# Tuning an antibody against a Xanthomonas toxin

The target was a RelE/ParE family toxin from a type II toxin-antitoxin system of Xanthomonas.

Target sequence: MALNYEQDALNDLKEIIRYGAENGLPSPQAYVAQLMASITVIAANPLIGRVGRVAGTRELVIAKTPYIAVYQVSGPNNANQDVRRVLHGSQKWP

Starting antibody Fv, with heavy (HC) and light (LC) chains each numbered sequentially: VH: QLQLQESGPGLVKPSETLTLTCTVSGGSDPNSIYFWVWIRQPPGKGLEWIGHIDQFGSPFYNPSLKSRVTVSVDTSKNQFSLKLNSVAATDTALYYCARRDISNKKRVRVIWGQGTLVTVSS VL: QSALTQPASVSGSPGQSITISCTGTSSDVEDLDYVSWYQQHPGKAPELMIYKVSKRPSGVSDRFSGSKSGNTASLTISGLQAEDEADYYCSSHANSDTVVFGGGTKLTVL

Folding the sequences together gives this model.
Amino acid sequence: MALNYEQDALNDLKEIIRYGAENGLPSPQAYVAQLMASITVIAANPLIGRVGRVAGTRELVIAKTPYIAVYQVSGPNNANQDVRRVLHGSQKWP
Amino acid sequence: QLQLQESGPGLVKPSETLTLTCTVSGGSDPNSIYFWVWIRQPPGKGLEWIGHIDQFGSPFYNPSLKSRVTVSVDTSKNQFSLKLNSVAATDTALYYCARRDISNKKRVRVIWGQGTLVTVSS
Amino acid sequence: QSALTQPASVSGSPGQSITISCTGTSSDVEDLDYVSWYQQHPGKAPELMIYKVSKRPSGVSDRFSGSKSGNTASLTISGLQAEDEADYYCSSHANSDTVVFGGGTKLTVL
């Protein structure tokens, strides 16, 4: 209940699957499942990401990958975390 | 610029375990999705995929070898390893390690080691 | 033996186009959506020429093209040159996220 993905983040994950398949990643769905598992660290430590480029956001560099999770915390004791985007480190953003 | 080098014994006795290490050197693109591959080629014969492992450490194996093979990665040492148990003469081959790189800005490439010959003989 | 069947050899003359086939022979290699082609010169490691049926890595000549129809993938080399003489292997994803190679094709340039 604490960690949620916004639709834009879900679309980013689908694009990673498509990109992986197009470029011969043998198991793109398994790769994205591992990305999401790595992102769950936010639920255990909501402030783990650095202060983000967009006000009110934080950014988690996902270990061993080129990806960054952009997320927002809210509610009492930072109990709610919303993943806004999952971006390749080379992508222009915002 | 990225370079791979296989190392391990050239001769292994039947029923023993073959261990090979692939050592990675040179710069890598931090913006890459990649995975590591072991392939072998018996003398005068074709290529056989042994297995691969992604950058998270999730391995996949050739079903005909799955009961005897383990691949692993040690990111702290920049090493990718192959372990093949209970070897027989039919495991005599040239063993290659390789890395397949997928980059957001580049087309796919495969980087190969030079290969290392392993002979299984008593 | 292999779930992918290739002809043992093909030949062509300089300047001609040739095609090497790769046919799935088992349900494990259905659709051939993830076929790759490798070139191997004697004494050298294989080199990726084509991936995902028809895509070329950087540095691979556009003389090399790939296609598929049904359960057969094809590598076509146009404008054949002497240095194209090599062994060629197809590979495909199989069920359960595994990989299989074809038996290889020796290309002779006459």

Nothing was tested at the bench; every structure and every effect on binding was a model's prediction.

## Step 1: HC 33 and 35

Tyrosine went in place of HC Ile33, which touched target Tyr19, Leu25, Tyr31 and Tyr67, and methionine in place of HC Phe35, which rested on target Leu25 and Pro26. Carrying both, the binder was predicted to attach less firmly, and the pair was dropped. The model could not place it reliably, so neither substitution could be singled out.

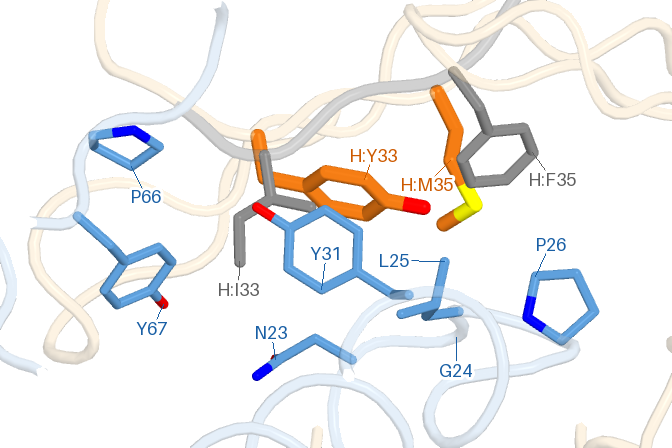
Tyrosine at HC 33 and methionine at HC 35 near target Leu25, Pro26 and Tyr31, with old side chains gray, new ones orange and target residues blue. Dashes in these pictures mark polar contacts in a single prediction; the discussion ignores those that don't recur across predictions.

## Step 2: HC 58

HC Ser58 only grazed target Gln34. With arginine swapped in, predicted binding ended up much like that of the starting design, which was retained. Arginine reached target Ala30, but HC Ile33 lost target Tyr19, perhaps an even trade.

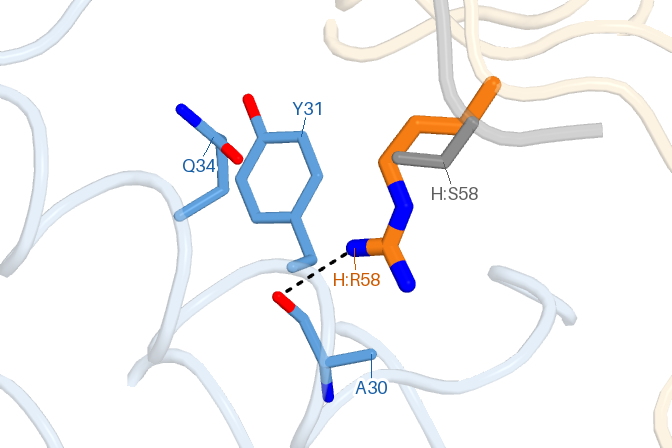
Arginine in place of HC Ser58, beside target Ala30, Tyr31 and Gln34.

## Step 3: LC 52

LC Lys52 lay against target Glu22. Once histidine was introduced in its place, the modelled interaction persisted essentially unaltered, and lysine stayed. Histidine also touched Glu22, suggesting that this contact did not need a full positive charge.

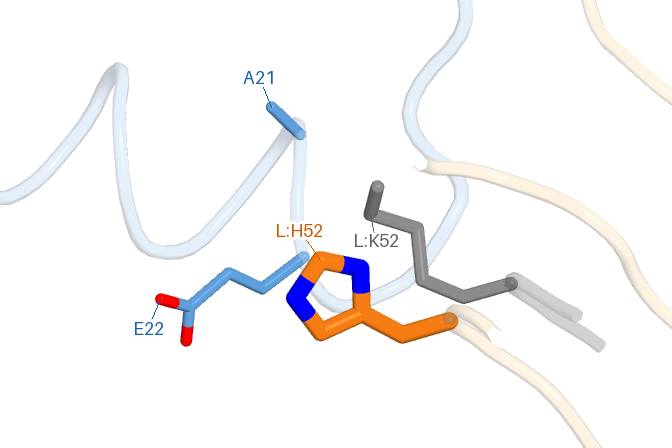
Histidine in place of LC Lys52, near target Ala21 and Glu22.

## Step 4: HC 35 and 102

Methionine in place of HC Phe35, over target Leu25 and Pro26, was paired with asparagine in place of HC Ile102, which touched target Tyr19, Asn23 and Leu25. This binder was expected to hold less firmly and was discarded. No dependable structure emerged, though a polar amide may have been a poor neighbor for Leu25, and methionine may also have contributed.

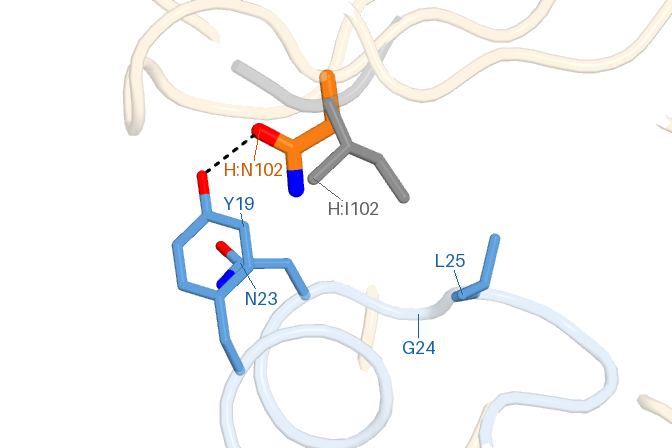
Asparagine in place of HC Ile102, near target Tyr19, Asn23 and Leu25.

## Step 5: HC 52 and LC 93

Isoleucine went in place of both HC His52 and LC His93, each touching target Pro26. The result was predicted to bind much like the best design so far and was not adopted. HC Ile52 kept Pro26 while LC Ile93 moved to target Gly24, so neither histidine seemed essential.

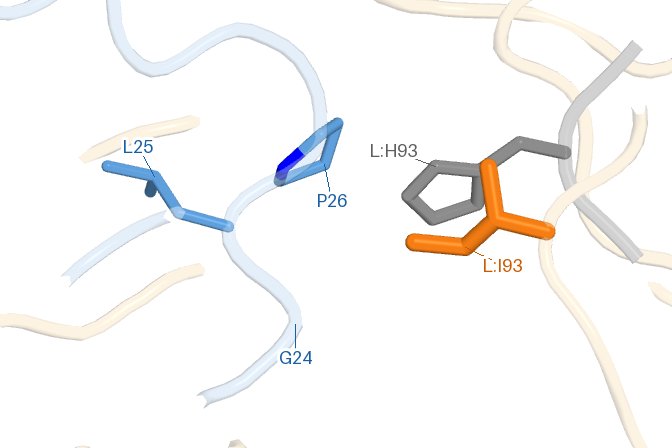
Isoleucine in place of LC His93, beside target Gly24, Leu25 and Pro26.

## Step 6: HC 104 and LC 93

Phenylalanine replaced HC Asn104, which touched target His88 and hydrogen-bonded through its backbone to target Tyr19. Tyrosine also replaced LC His93, beside target Pro26. Once both were in, the computed interaction held steady, and neither was kept. Phe104 met target His88, Ser90 and Gln91, and Tyr93 hydrogen-bonded to the backbone of target Gly24. Losing the Tyr19 bond may have offset those gains.

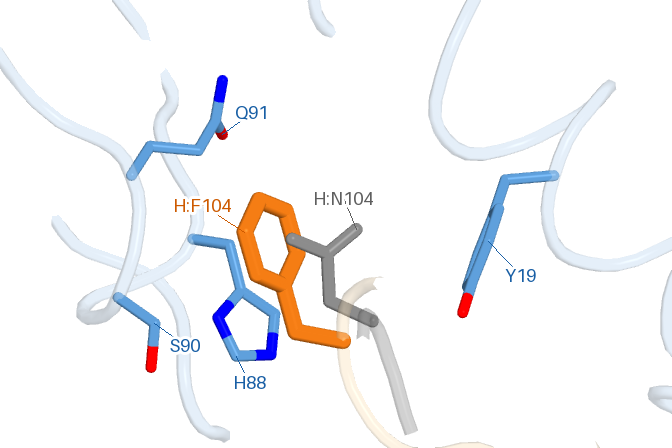
Phenylalanine in place of HC Asn104, near target Tyr19, His88, Ser90 and Gln91.

## Step 7: HC 56 and 103

Leucine went in place of HC Phe56, which sat against target Tyr31, Gln34, Leu35 and Thr65, and tyrosine in place of HC Ser103, whose backbone hydrogen-bonded to target Tyr19. Carrying these, the binder was predicted to attach more firmly and became the best design so far.

Leu56 kept the same partners, while Tyr103 lay against target Tyr19 and His88 and hydrogen-bonded to Ser90. The added ring plausibly outweighed contacts lost by HC Ile33 and Ile102, but the substitutions were not tested separately.

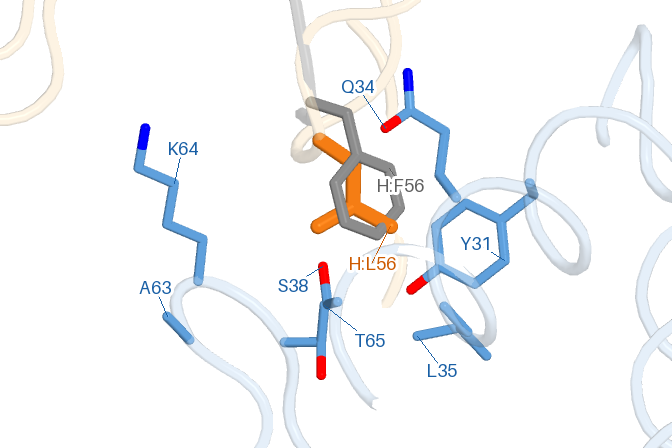
Leucine in place of HC Phe56, among target Tyr31, Gln34, Leu35 and Thr65.

## Step 8: HC 60 and 105

Tyrosine replaced HC Phe60, which touched target Ser27 and Ala30, and glutamate replaced HC Lys105, which had no consistent target partner. With these swaps, the design ended up a far weaker predicted binder and was set aside. Its position on the target was uncertain, leaving open whether the hydroxyl, the charge reversal or both were responsible.

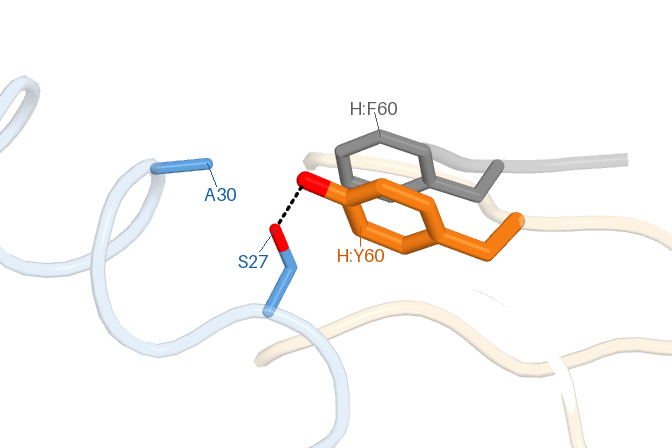
Tyrosine in place of HC Phe60, near target Ser27 and Ala30.

## Step 9: HC 58

Arginine was tried again in place of HC Ser58, which now hydrogen-bonded to target Gln34. Once it was introduced, the predicted interaction stayed about the same, so serine remained. Arginine hydrogen-bonded to the target backbone at Pro26 and Ser27 and leaned on Tyr31. Losses probably cancelled the benefit: HC Ile33 and Gln55 gave up interactions with Tyr31, and HC Phe35 lost target Leu25.

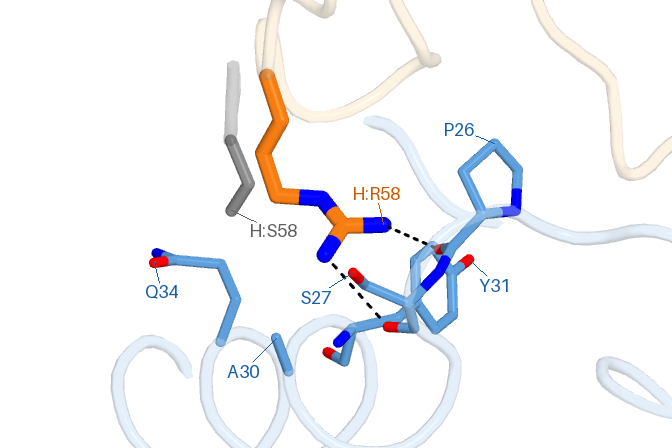
Arginine in place of HC Ser58, beside target Pro26, Ser27 and Tyr31.

## Step 10: HC 35

HC Phe35 still covered target Leu25 and Pro26. Carrying leucine there, the binder was predicted to attach far less firmly, and phenylalanine stayed. The model found no convincing arrangement for the complex. With these particular neighbors, the smaller side chain may have given the target loop too little support.

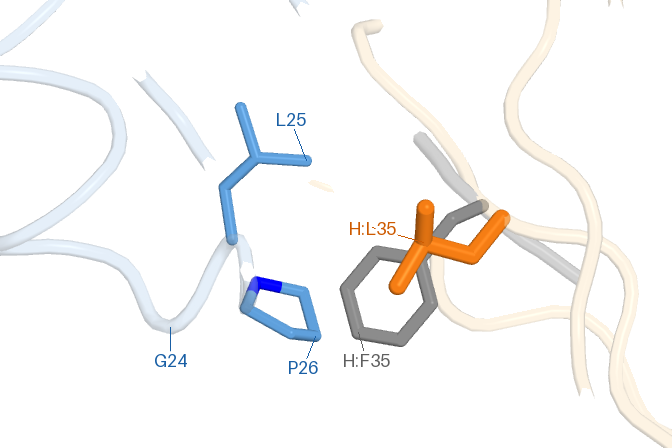
Leucine in place of HC Phe35, near target Gly24, Leu25 and Pro26.

## Step 11: HC 102 and 103

Leucine went in place of HC Ile102, which touched target Asn23 and Leu25, and aspartate in place of HC Tyr103, which engaged target Tyr19, His88 and Ser90. The swaps produced a weaker binder in the model and were rejected. Leu102 preserved its contacts, whereas Asp103 merely brushed Tyr19. That pointed toward the missing ring, without ruling out a cost from leucine.

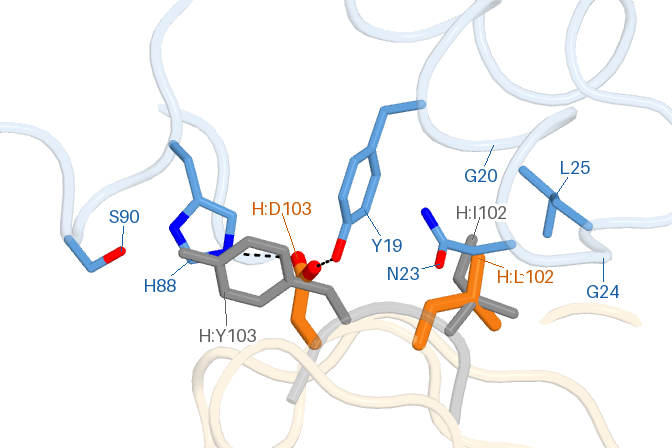
Leucine at HC 102 and aspartate at HC 103, near target Tyr19, Asn23, Leu25 and His88.

## Step 12: HC 54 and LC 93

Serine replaced HC Asp54, which touched target Tyr31, and isoleucine replaced LC His93, which touched target Pro26. Once they were introduced, the predicted interaction strengthened, and both were carried forward. Each kept its predecessor's partner, Ser54 added a hydrogen bond to target Gln34, and HC Ile33 gained target His88. These additions may have helped, though either substitution could have driven the improvement.

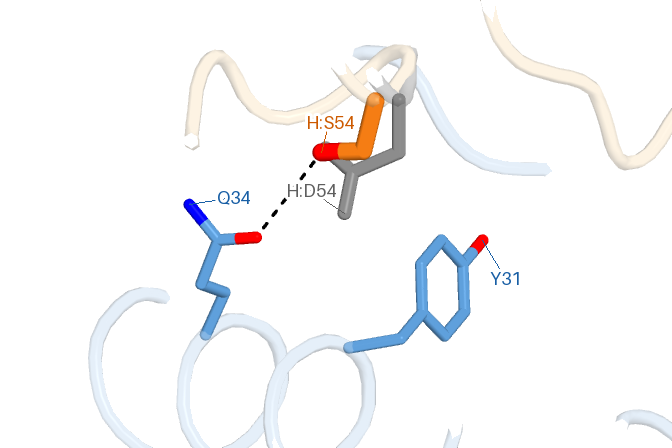
Serine in place of HC Asp54, beside target Tyr31 and Gln34.

## Step 13: HC 32

HC Ser32 scarcely reached target Pro66. With arginine in its place, the binder was expected to hold far less firmly, and the substitution was dropped. Arginine came little closer to making a useful contact, while HC Ile33 lost target His88. Hydrogen bonds from HC Arg100 to the target's Asn23 backbone and from HC Tyr103 to target Ser90 also disappeared. The bulky, charged side chain may have disturbed nearby binding loops.

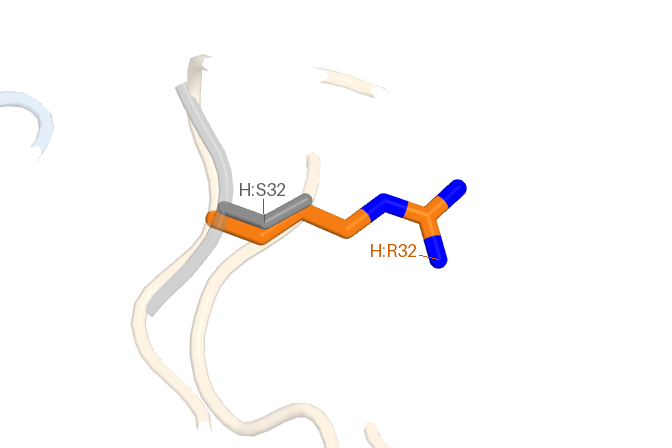
Arginine in place of HC Ser32, with no target residue near enough to show.

## Step 14: HC 35 and 58

Leucine went in place of HC Phe35, over target Leu25 and Pro26, and arginine in place of HC Ser58, against target Gln34. With both swapped in, the design ended up a weaker predicted binder and was not kept. Leu35 retained its partners and Arg58 touched target Ala30 and Gln34. Despite some gains elsewhere, HC Ser54 lost its bond to Gln34 and HC Tyr103 left target Tyr19, which may explain the decline.

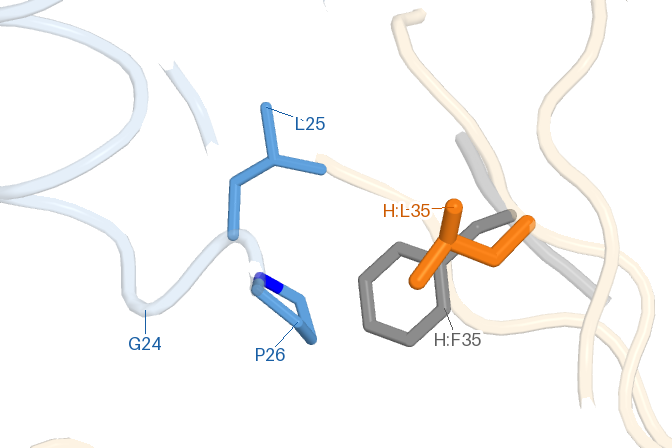
Leucine in place of HC Phe35, beside target Gly24, Leu25 and Pro26.

## Step 15: HC 35, 54 and 58

Leucine again replaced HC Phe35, over target Leu25 and Pro26, and arginine replaced HC Ser58, against target Gln34. Aspartate also returned in place of HC Ser54, which touched target Tyr31 and hydrogen-bonded to Gln34. Carrying all three, the binder was predicted to attach more firmly and became the best design so far.

Leu35 kept only Pro26, while Arg58 hydrogen-bonded to the target backbone at Pro26 and Ser27 and lay against Tyr31. LC Tyr34 gained a bond to the backbone of target Ala21. Only Asp54 separated this design from step 14, so it made the difference in this setting, despite just skimming Tyr31. Its negative charge may have helped orient the arginine.

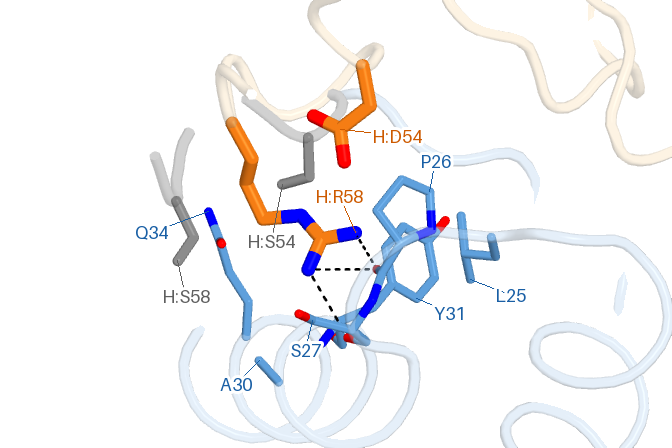
Arginine at HC 58 and aspartate at HC 54, near target Pro26, Ser27, Tyr31 and Gln34.

## Step 16: HC 103

HC Tyr103 rested on target Tyr19 and His88 and hydrogen-bonded to Ser90. With tryptophan swapped in, the design ended up a stronger predicted binder and took the lead. Tryptophan touched the same residues without the hydrogen bond, and HC Asn31 lost Ser90. A broad aromatic face apparently mattered more here than a hydroxyl.

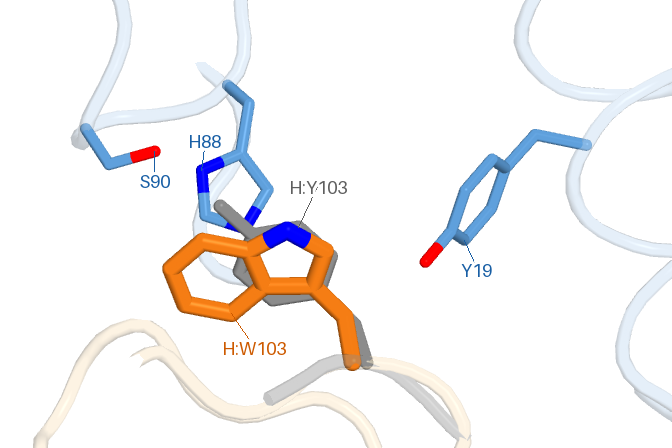
Tryptophan in place of HC Tyr103, beside target Tyr19, His88 and Ser90.

## Step 17: HC 58 and 102

Phenylalanine replaced HC Arg58, which bonded to the target backbone at Pro26 and Ser27 and touched Tyr31 and Gln34. Tyrosine replaced HC Ile102, which lay along target Asn23, Gly24 and Leu25. Once both were introduced, the modelled interaction weakened sharply, and neither was kept.

Tyr102 preserved its contacts and added a hydrogen bond to the Gly24 backbone, but Phe58 held only Gln34, and HC Phe60 lost Pro26. Losing arginine's hydrogen bonds was a plausible cause, although tyrosine's bulk could also have hurt.

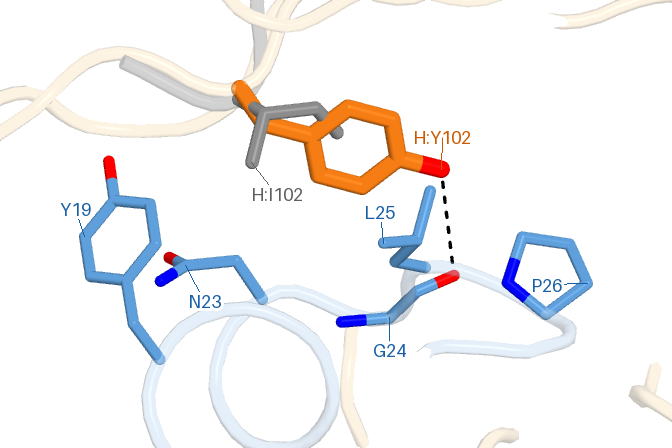
Tyrosine in place of HC Ile102, near target Asn23, Gly24 and Leu25.

## The final design

The overall best came from step 16 and was predicted to bind far better than the start, in a confidently modelled complex. It carried leucine in place of HC Phe35 and HC Phe56, arginine in place of HC Ser58, tryptophan in place of HC Ser103, and isoleucine in place of LC His93.

Final sequence: VH: QLQLQESGPGLVKPSETLTLTCTVSGGSDPNSIYLWVWIRQPPGKGLEWIGHIDQLGRPFYNPSLKSRVTVSVDTSKNQFSLKLNSVAATDTALYYCARRDIWNKKRVRVIWGQGTLVTVSS VL: QSALTQPASVSGSPGQSITISCTGTSSDVEDLDYVSWYQQHPGKAPELMIYKVSKRPSGVSDRFSGSKSGNTASLTISGLQAEDEADYYCSSIANSDTVVFGGGTKLTVL

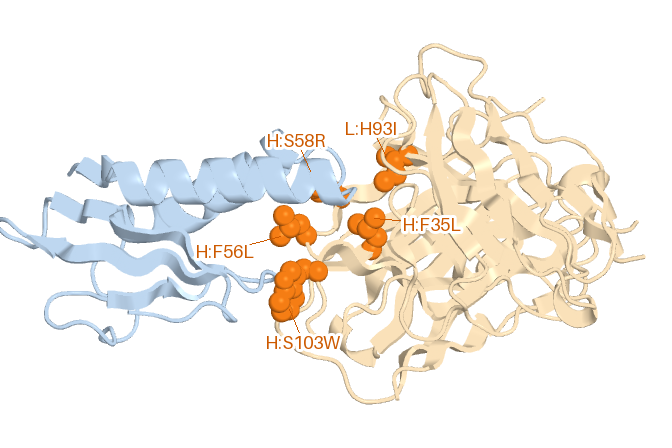
The final complex, with the target pale blue, the binder pale orange and side chains that differ from the start as orange spheres.

## What this target wanted

The predictions favored surrounding the target's Gly24 to Ser27 loop with largely nonpolar surfaces: HC Leu35, His52 and Phe60 on Pro26, with aliphatic HC Ile102 and LC Ile93 alongside. Polar groups complemented them, as HC Arg58, LC Asp97 and LC Tyr34 hydrogen-bonded to the target backbone in and just before that loop.

They also favored a large aromatic at HC 103, tryptophan above the others tried, across target Tyr19, His88 and Ser90. Leucine sufficed at HC 56 against target Tyr31 and Gln34, while HC Asn31 held target His88 and HC Ile33 covered target Pro66 and Tyr67.

The predictions argued against arginine at HC 32 and, less certainly because they came in pairs, against asparagine at HC 102, aspartate at HC 103, phenylalanine at HC 58, and tyrosine at HC 60 with glutamate at HC 105. Shrinking HC Phe35 alone was also disfavored: leucine there came out ahead only in a design that had both HC Asp54 and HC Arg58.